Target, a DinB-like domain-containing protein from Flavobacteriales: MTAELSYSFEVLGVTRNNVLNLLDELSYEQLIKVPEGFNNSILWNAVHNLTVQQLLCYRLSDLELSVDEKFIDPFKKGTTGKEVISEELIAEFKQVYITSIAQLREDYKMGLFKTFQEYTTSYNITLKSVEEVINFNNTHEGLHFGYMMALKKLVI

Starting design, a 65-residue minibinder: QIDLDDLTPEEQFYLEVGFQYFPEAAREFFRRRREESDGRSPLVNAAADALDDYVDGNGDDFSDQ

Structure prediction before any mutation:
């Protein structure tokens, strides 16, 4: 594993811990609230980060996802997740959010990522490998973290 | 409905990097953007307030007397 990729895993860990700290500050009602004039909640944005990381890393590599589908389809772009959100889902998410990083690191070290379907993001950046995905994903998760920090001001 | 994708590239950039890398620059950016919008953007207002609190709450880690 290159030094650059190892650093990308470190940044992912830091960002996800910052998200978990935010989630731990808020009540269930604050986490699920969709502020007036907005289209999703803080919790949705947190789970959506896991959703997108799984799709970009595993789906584009023709691999089964490493997390339950309940964290995927209900949290894709354009959804709200409200049909599945519960205290129990949130508790499970908080664990999966961290353990999926260790799983991605192990899967990468084991050589599981052998093929990659090129994908052009809405940022107009074309991803050509799982290494590029891991790097780009930090941009995406950082953006959602900043957005969640702003949303916090609308739910407290 | 406000969506994250409706933000300008600069607004997205400062949300992406502000809290973790450049909190003072992001604070100033959103403070100025709030002025430019006459306080009419709920997201810009919320981002500005969040960065104010973040910057003020994360003082010098090594200067704790």
């Amino acid at each position: 594993m290159t030094a650059e990729l190892s650093y990308s895993f470190e940044v992912l860990g830091v960002t996800r811990n910052n998200v978990l700290n935010l989630l731990d500050e808020l009540s269930y009602e604050q986490l699920i609230k969709v502020p007036e004039g907005f289209n999703n909640s803080i919790l949705w944005n947190a789970v959506h980060n896991l959703t997108v990381q799984q799709l970009l890393c595993y789906r584009l590599s023709d691999l089964e996802l490493s997390v339950d589908e309940k964290f995927i389809d209900p949290f894709k772009k354009g959804t709200t997740g409200k049909e599945v959100i519960s205290e129990e889902l949130i508790a499970e998410f908080k664990q999966v959010y961290i353990t999926s990083i260790a799983q991605l690191r192990e899967d990468y070290k084991m050589g599981l990522f052998k093929t990659f379907q090129e994908y052009t993001t809405s940022y107009n950046i074309t991803l050509k490998s799982v290494e590029e995905v891991i790097n780009f994903n930090n941009t995406h998760e950082g953006l959602h973290f900043g957005y969640m920090m702003a949303l916090k001001k609308l739910v407290i | 409905q406000i969506d994250l994708d409706d933000l300008t590239p600069e607004e997205q950039f400062y949300l992406e990097v502000g809290f973790q890398y450049f909190p003072e620059a992001a604070r100033e950016f959103f403070r100025r953007r709030r002025e430019e919008s006459d306080g009419r953007s709920p997201l810009v207002n919320a981002a500005a307030d969040a960065l104010d609190d973040y910057v003020d709450g994360n003082g010098d880690d090594f200067s704790d007397q």

The site on the target lay mainly along a helical stretch from T139 to L154. It also took in a helix bearing T15 and N18, a loop bearing G37, F38 and N39, and the loop residue K77. The binder met it with its N-terminal loop, helix 1 and the loop after it, and helix 3. All the structures and binding effects described here were computed, and none was measured.

## A50→Y

In the binder's helix 3, A50 rested against the target's K153. A50→Y left the predicted hold far looser than that of the starting design, the first running best. The variant could not be placed reliably on the target, perhaps because a tyrosine ring needs much more room than alanine's methyl group.

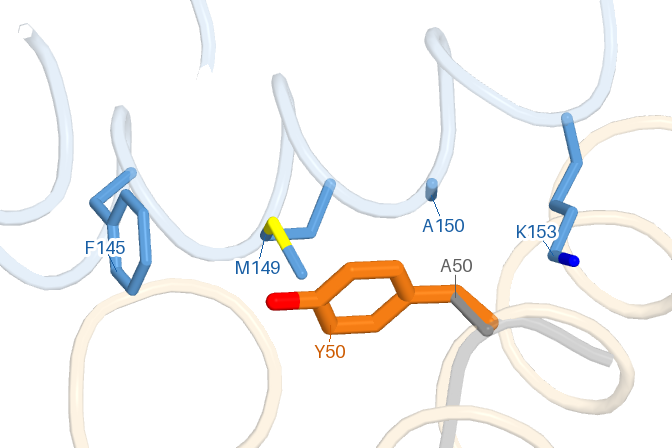
A50→Y laid onto the earlier pose, with the old side chain gray, the new one orange, and target residues F145, M149, A150 and K153 blue. These views use one predicted model apiece and draw its polar contacts as dashes; a bond that most other predictions lack is treated as absent in the text.

## L4→Y

The binder's L4, in the N-terminal loop, nestled against target residues L143, H144 and Y147. By the model's reckoning, the L4→Y variant was a much weaker binder than the running best. No dependable arrangement of the complex emerged. The long, flat ring may not have fitted where leucine did.

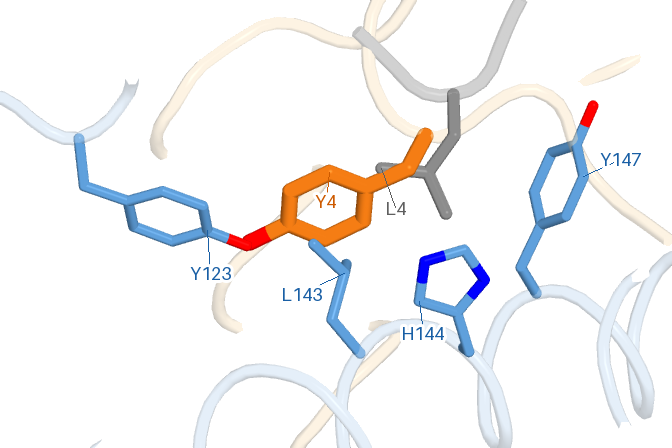
L4→Y laid onto the earlier pose, near target residues Y123, L143, H144 and Y147.

## Q12→I

Q12, in the binder's helix 1, touched the target's L143. With Q12→I, predicted binding went down sharply. Isoleucine still met L143, but the binder's L15 lost the target's Y147, and its E16 lost both a hydrogen bond to T139 and contact with G142. A side chain branched close to the backbone may have shifted how the helix sat.

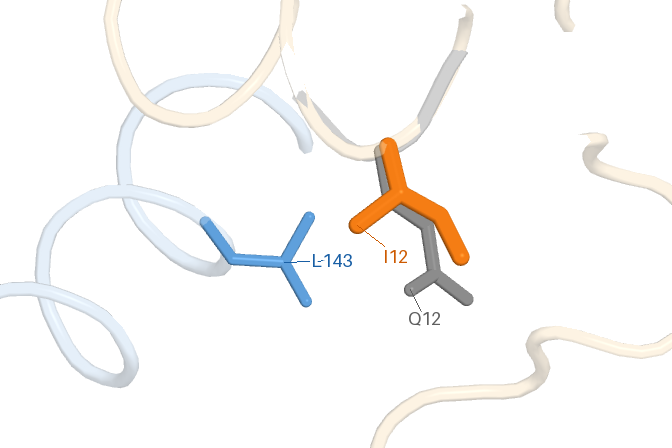
Q12→I beside the target's L143.

## L4→F

This change put phenylalanine in place of the binder leucine that lay against the target's L143, H144 and Y147. Computed binding dropped steeply, and the binder's placement was uncertain. Phenylalanine lacks tyrosine's hydroxyl, so the trouble common to both was probably the ring itself.

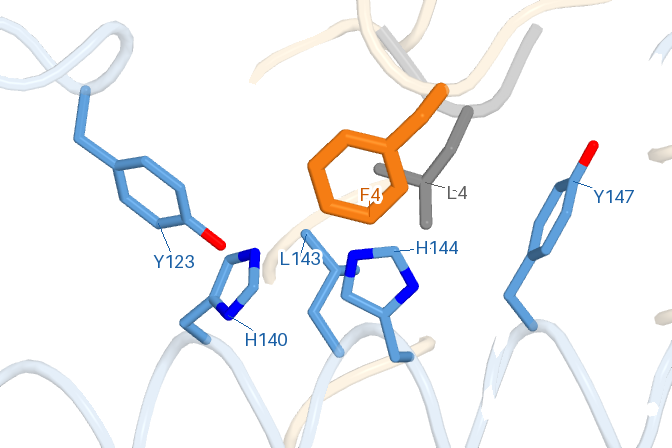
L4→F among target residues Y123, H140, L143, H144 and Y147.

## L15→H

In helix 1, the binder's L15 covered the target's G146 and Y147. Built from the running best, the L15→H variant was predicted to be by far the weaker binder, and it had no trustworthy bound structure. Glycine leaves an exposed patch on a helix, which a nonpolar side chain probably covers better than a polar ring does.

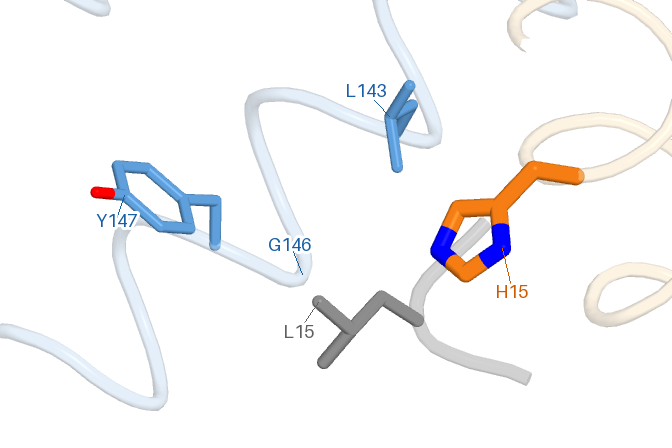
L15→H laid onto the earlier pose, near target residues L143, G146 and Y147.

## Q12→K

Here lysine replaced the binder glutamine that touched the target's L143. With Q12→K, the modelled hold tightened, and the variant became the running best. K12 kept the same partner and showed no new salt bridge, so the contacts do not explain the gain. Its flexible chain can lie along a leucine, and its positive charge may have suited this very acidic binder.

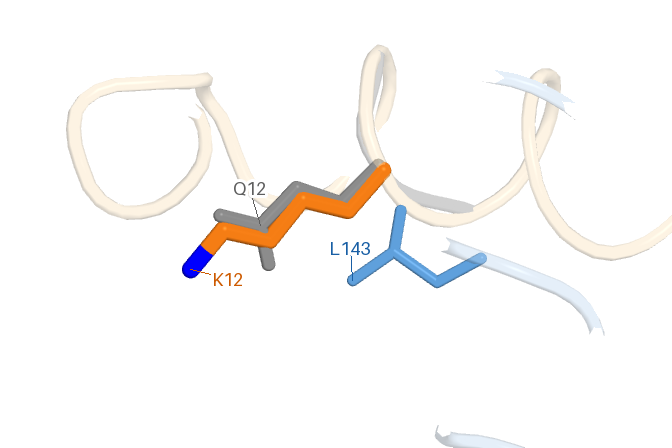
Q12→K beside the target's L143.

## F19→Y

The binder's F19, in the loop after helix 1, lay over the target's G146 and M149. F19→Y left the predicted hold far looser than in the running best. Although only a hydroxyl was added, the model could not settle on a bound position. That polar group may have been hard to accommodate against a nonpolar surface.

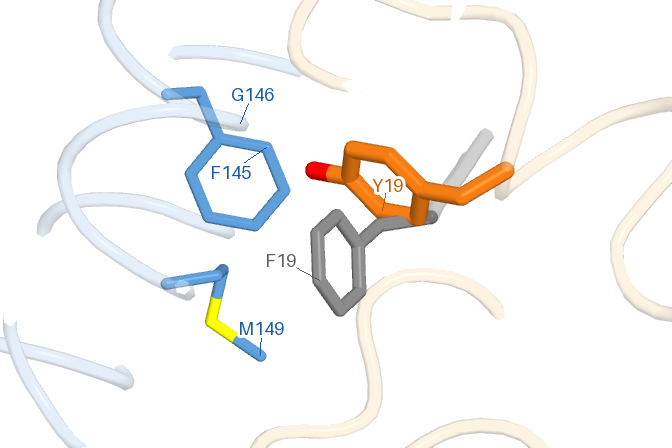
F19→Y laid onto the earlier pose, near target residues F145, G146 and M149.

## Q1→L

In the running best, the binder's first residue touched the target's F38 and N39 and hydrogen-bonded to the backbone of F38. By the model's reckoning, the Q1→L variant was the stronger binder, and it was carried forward. Leucine gave up the hydrogen bond but lay along G37 as well as F38 and N39. Nonpolar cover for this loop seems to have been worth more than an exposed polar bond.

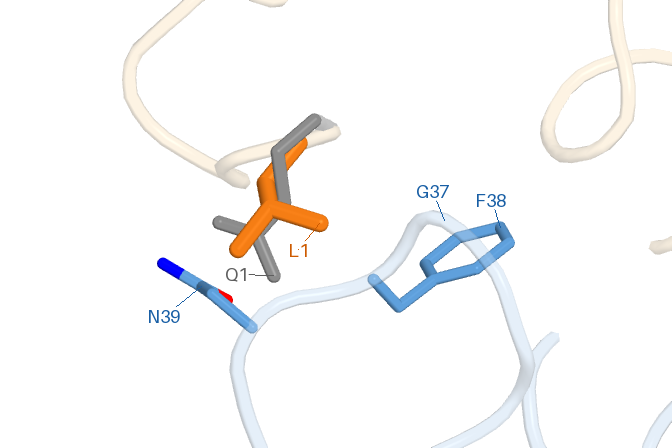
Q1→L against target residues G37, F38 and N39.

## L1→A

Next, alanine replaced the binder's new L1, which spanned the target's G37, F38 and N39. Predicted binding went down, and leucine stayed. Alanine only grazed those residues, suggesting that the position needed reach as well as nonpolar character.

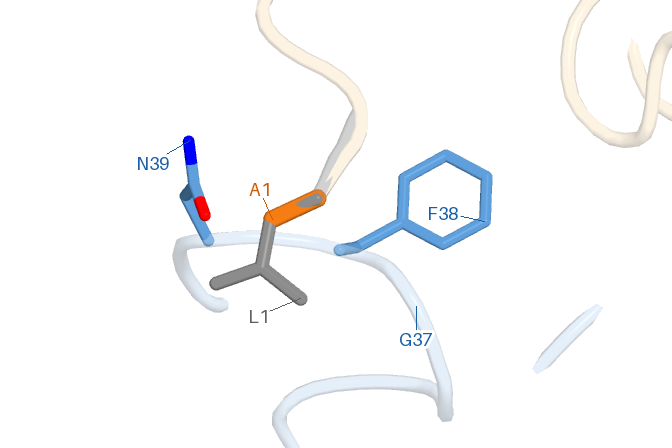
L1→A near target residues G37, F38 and N39.

## L43→I

L43, in the binder's helix 3, sat against the target's aromatic F38 and Y147. Given L43→I, computed binding stayed about level, and the change was not kept. Isoleucine reached the same rings, so this spot apparently accepted either shape of a medium-sized nonpolar side chain.

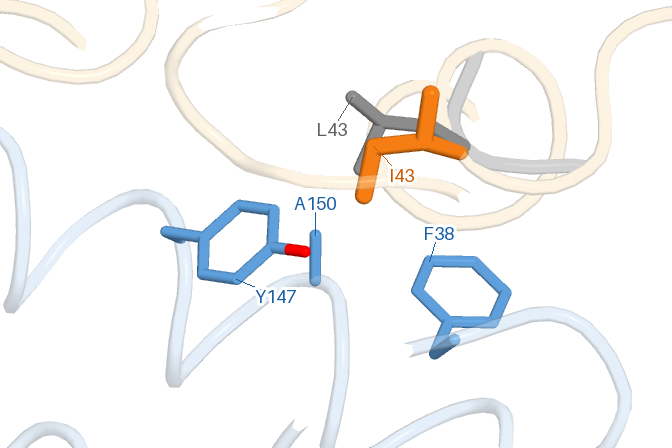
L43→I with target residues F38, Y147 and A150.

## L4→D

Aspartate took the place of the binder's L4, the neighbor of the target's L143, H144 and Y147. Set against the running best, the L4→D variant was predicted to be much the weaker binder. Its position on the target was unresolved. A short, charged side chain would offer little nonpolar contact here and be costly to shield from water.

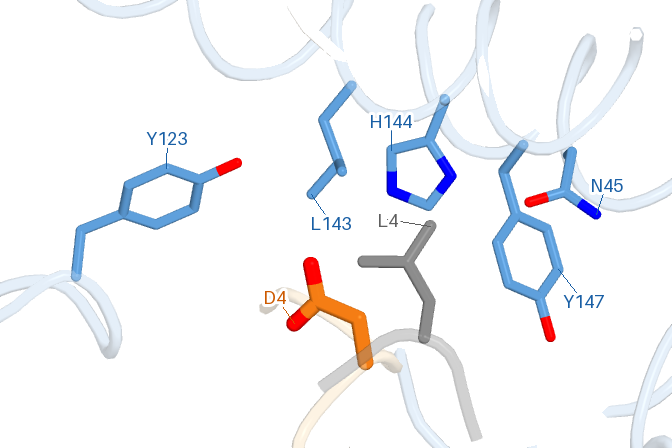
L4→D among target residues N45, Y123, L143, H144 and Y147.

## L4→I

This variant swapped the same binder leucine, still against the target's L143, H144 and Y147, for its isomer. With L4→I, the predicted hold tightened, giving a new running best. Isoleucine had the same partners, so any advantage probably lay in finer details of shape. Together with the aromatic and aspartate variants, this pointed to a pocket suited to a medium-sized aliphatic side chain.

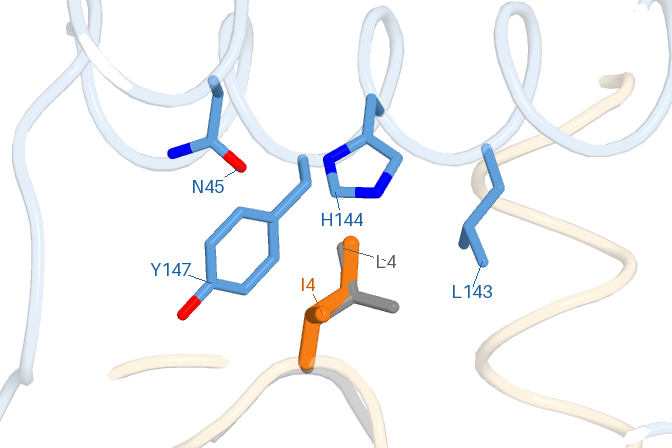
L4→I among target residues N45, L143, H144 and Y147.

## A47→M

A47, in the binder's helix 3, only brushed the target's A150. A47→M left the modelled hold far looser than that of the running best. Methionine made no more of A150 than alanine had, while the binder's E16 lost contact with the target's L143. The extra bulk may have disturbed the binder's own helices, though the contacts say little about so large a drop.

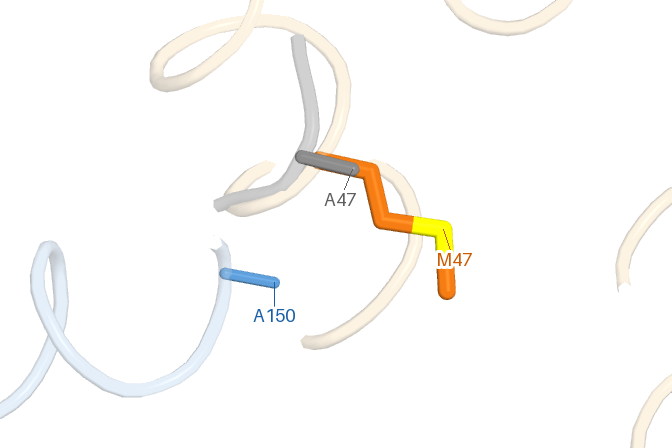
A47→M near the target's A150.

## F19→Y with L1 and I4

Tyrosine again replaced the binder's F19 over the target's G146 and M149, now in a design that also carried L1 and I4. By the model's reckoning, this variant was a far weaker binder than the running best.

Y19 kept M149 but lost G146. The binder's L15 also came away from the target's L143 and Y147, and its Q20 lost a hydrogen bond to T15, although D53 gained contact with the target's K153. Making room for the hydroxyl may have displaced neighboring residues, which would fit the earlier tyrosine result too.

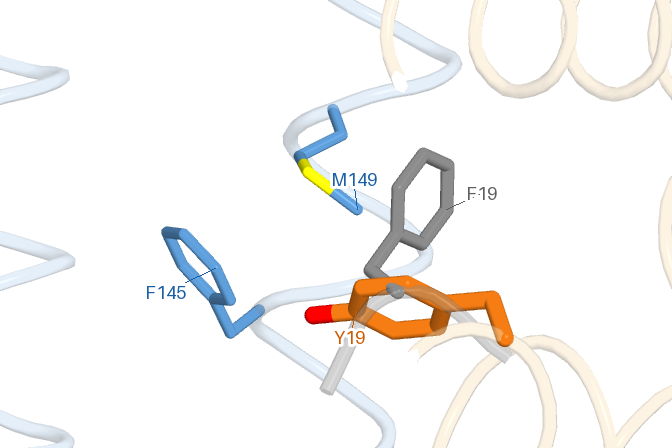
F19→Y with the old binder laid onto the new pose, near target residues F145 and M149.

## K12→E

This change reversed the charge of the binder's K12, which lay on the target's L143. Predicted binding went down a long way, and no reliable complex was found. Glutamate may have been repelled by the binder's own E16, a helical turn away. Across the variants, position 12 seemed to prefer a long side chain without early branching or negative charge.

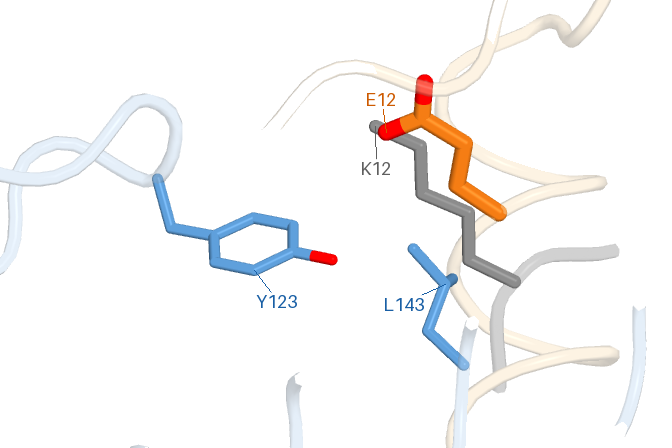
K12→E near target residues Y123 and L143.

## Q20→H

The binder's loop residue Q20 hydrogen-bonded to the target's T15 and N18 and touched T15 and F145. Given Q20→H, computed binding dropped. Histidine kept those contacts except for the hydrogen bond to T15, and the binder's F19 picked up contact with F145. The flexible glutamine amide was probably better able to serve both polar partners than a rigid ring.

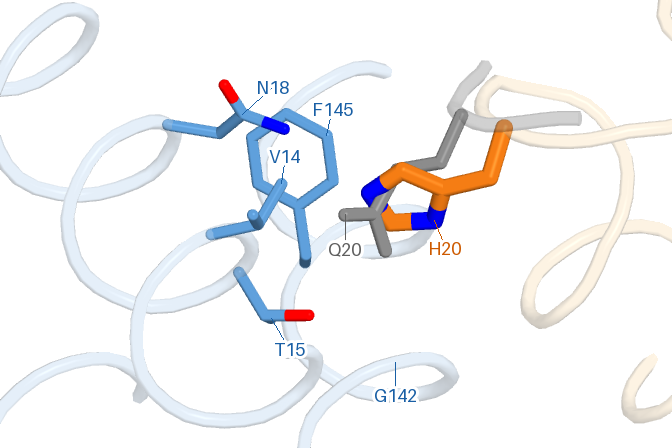
Q20→H among target residues V14, T15, N18, G142 and F145.

## L15→S

In the running best, the binder's L15 lay across the target's L143, G146 and Y147. The L15→S variant was predicted to be the weaker binder by a wide margin, and where it sat was uncertain. Small, polar serine would probably leave this central patch uncovered.

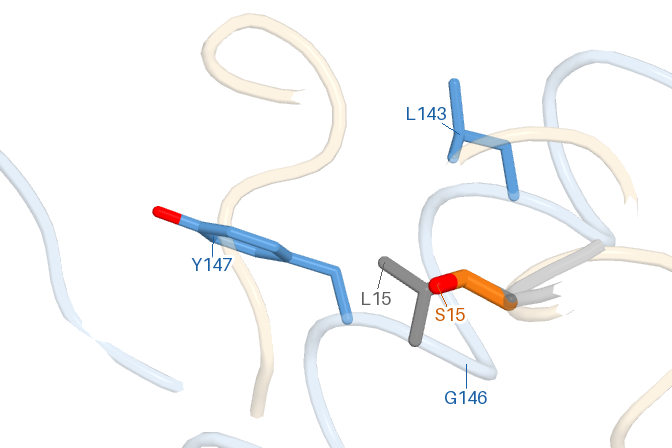
L15→S laid onto the earlier pose, near target residues L143, G146 and Y147.

## L15→I

Isoleucine replaced the binder's L15 at the same patch of target, L143, G146 and Y147. With L15→I, the predicted hold loosened, though less drastically than with histidine or serine. All of leucine's partners were retained. Staying nonpolar probably limited the damage, but isoleucine's early branch suits a helix less well and may have fitted the surface less closely.

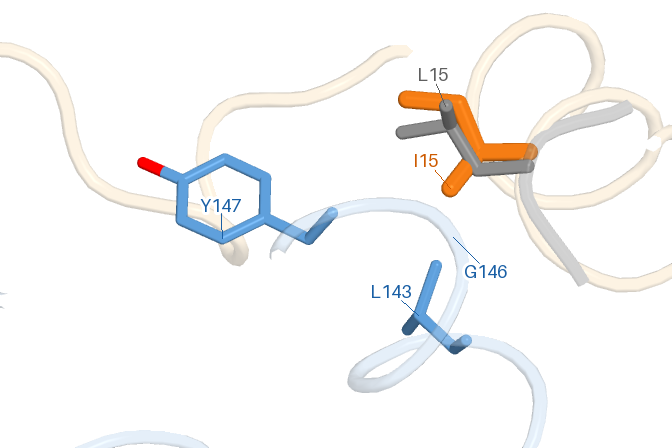
L15→I against target residues L143, G146 and Y147.

## The resulting design

The best design overall carried Q1→L, L4→I and Q12→K. It was predicted to bind far better than the starting design, with a confidently modelled interface.

Its sequence: LIDIDDLTPEEKFYLEVGFQYFPEAAREFFRRRREESDGRSPLVNAAADALDDYVDGNGDDFSDQ

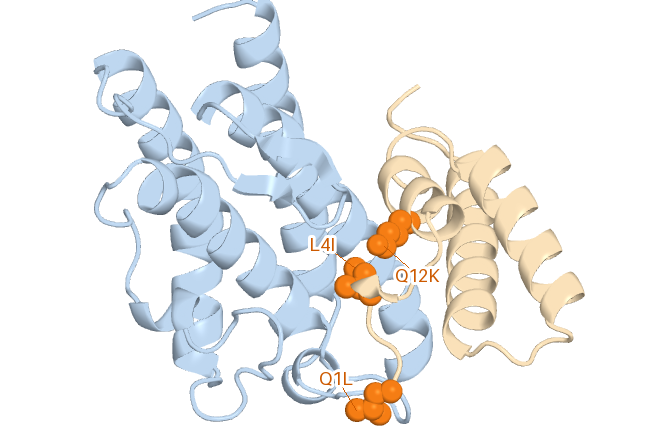
The whole final complex, with the target pale blue, the binder pale orange, and side chains that differ from the start as orange spheres.

## What this target wants

The predictions favor closely fitted nonpolar side chains along the target's L143, G146, Y147 and M149. On the binder, that means isoleucine at 4, leucine at 15 and phenylalanine at 19. Around the target's F38, they favor the reach of leucine at binder position 1 and accept either leucine or isoleucine at 43.

Among polar residues, they favor lysine at binder position 12 and glutamine at 20, which bonds to the target's T15 and N18. The modelled interface also relied on links that no variant tested directly: binder I2 and D3 to the target's G37–N39 loop, E16 to T139, and salt bridges from D5 to K77 and D53 to K153.

The predictions argue against aromatic rings or aspartate at binder position 4, polar residues at 15, tyrosine at 19, and isoleucine or glutamate at 12. They also favor leaving 47 and 50 as alanine, since the bulky replacement tried at each was very costly. Even leucine and isoleucine need weighing site by site, as that swap improved predicted binding at 4, made little difference at 43 and weakened it at 15.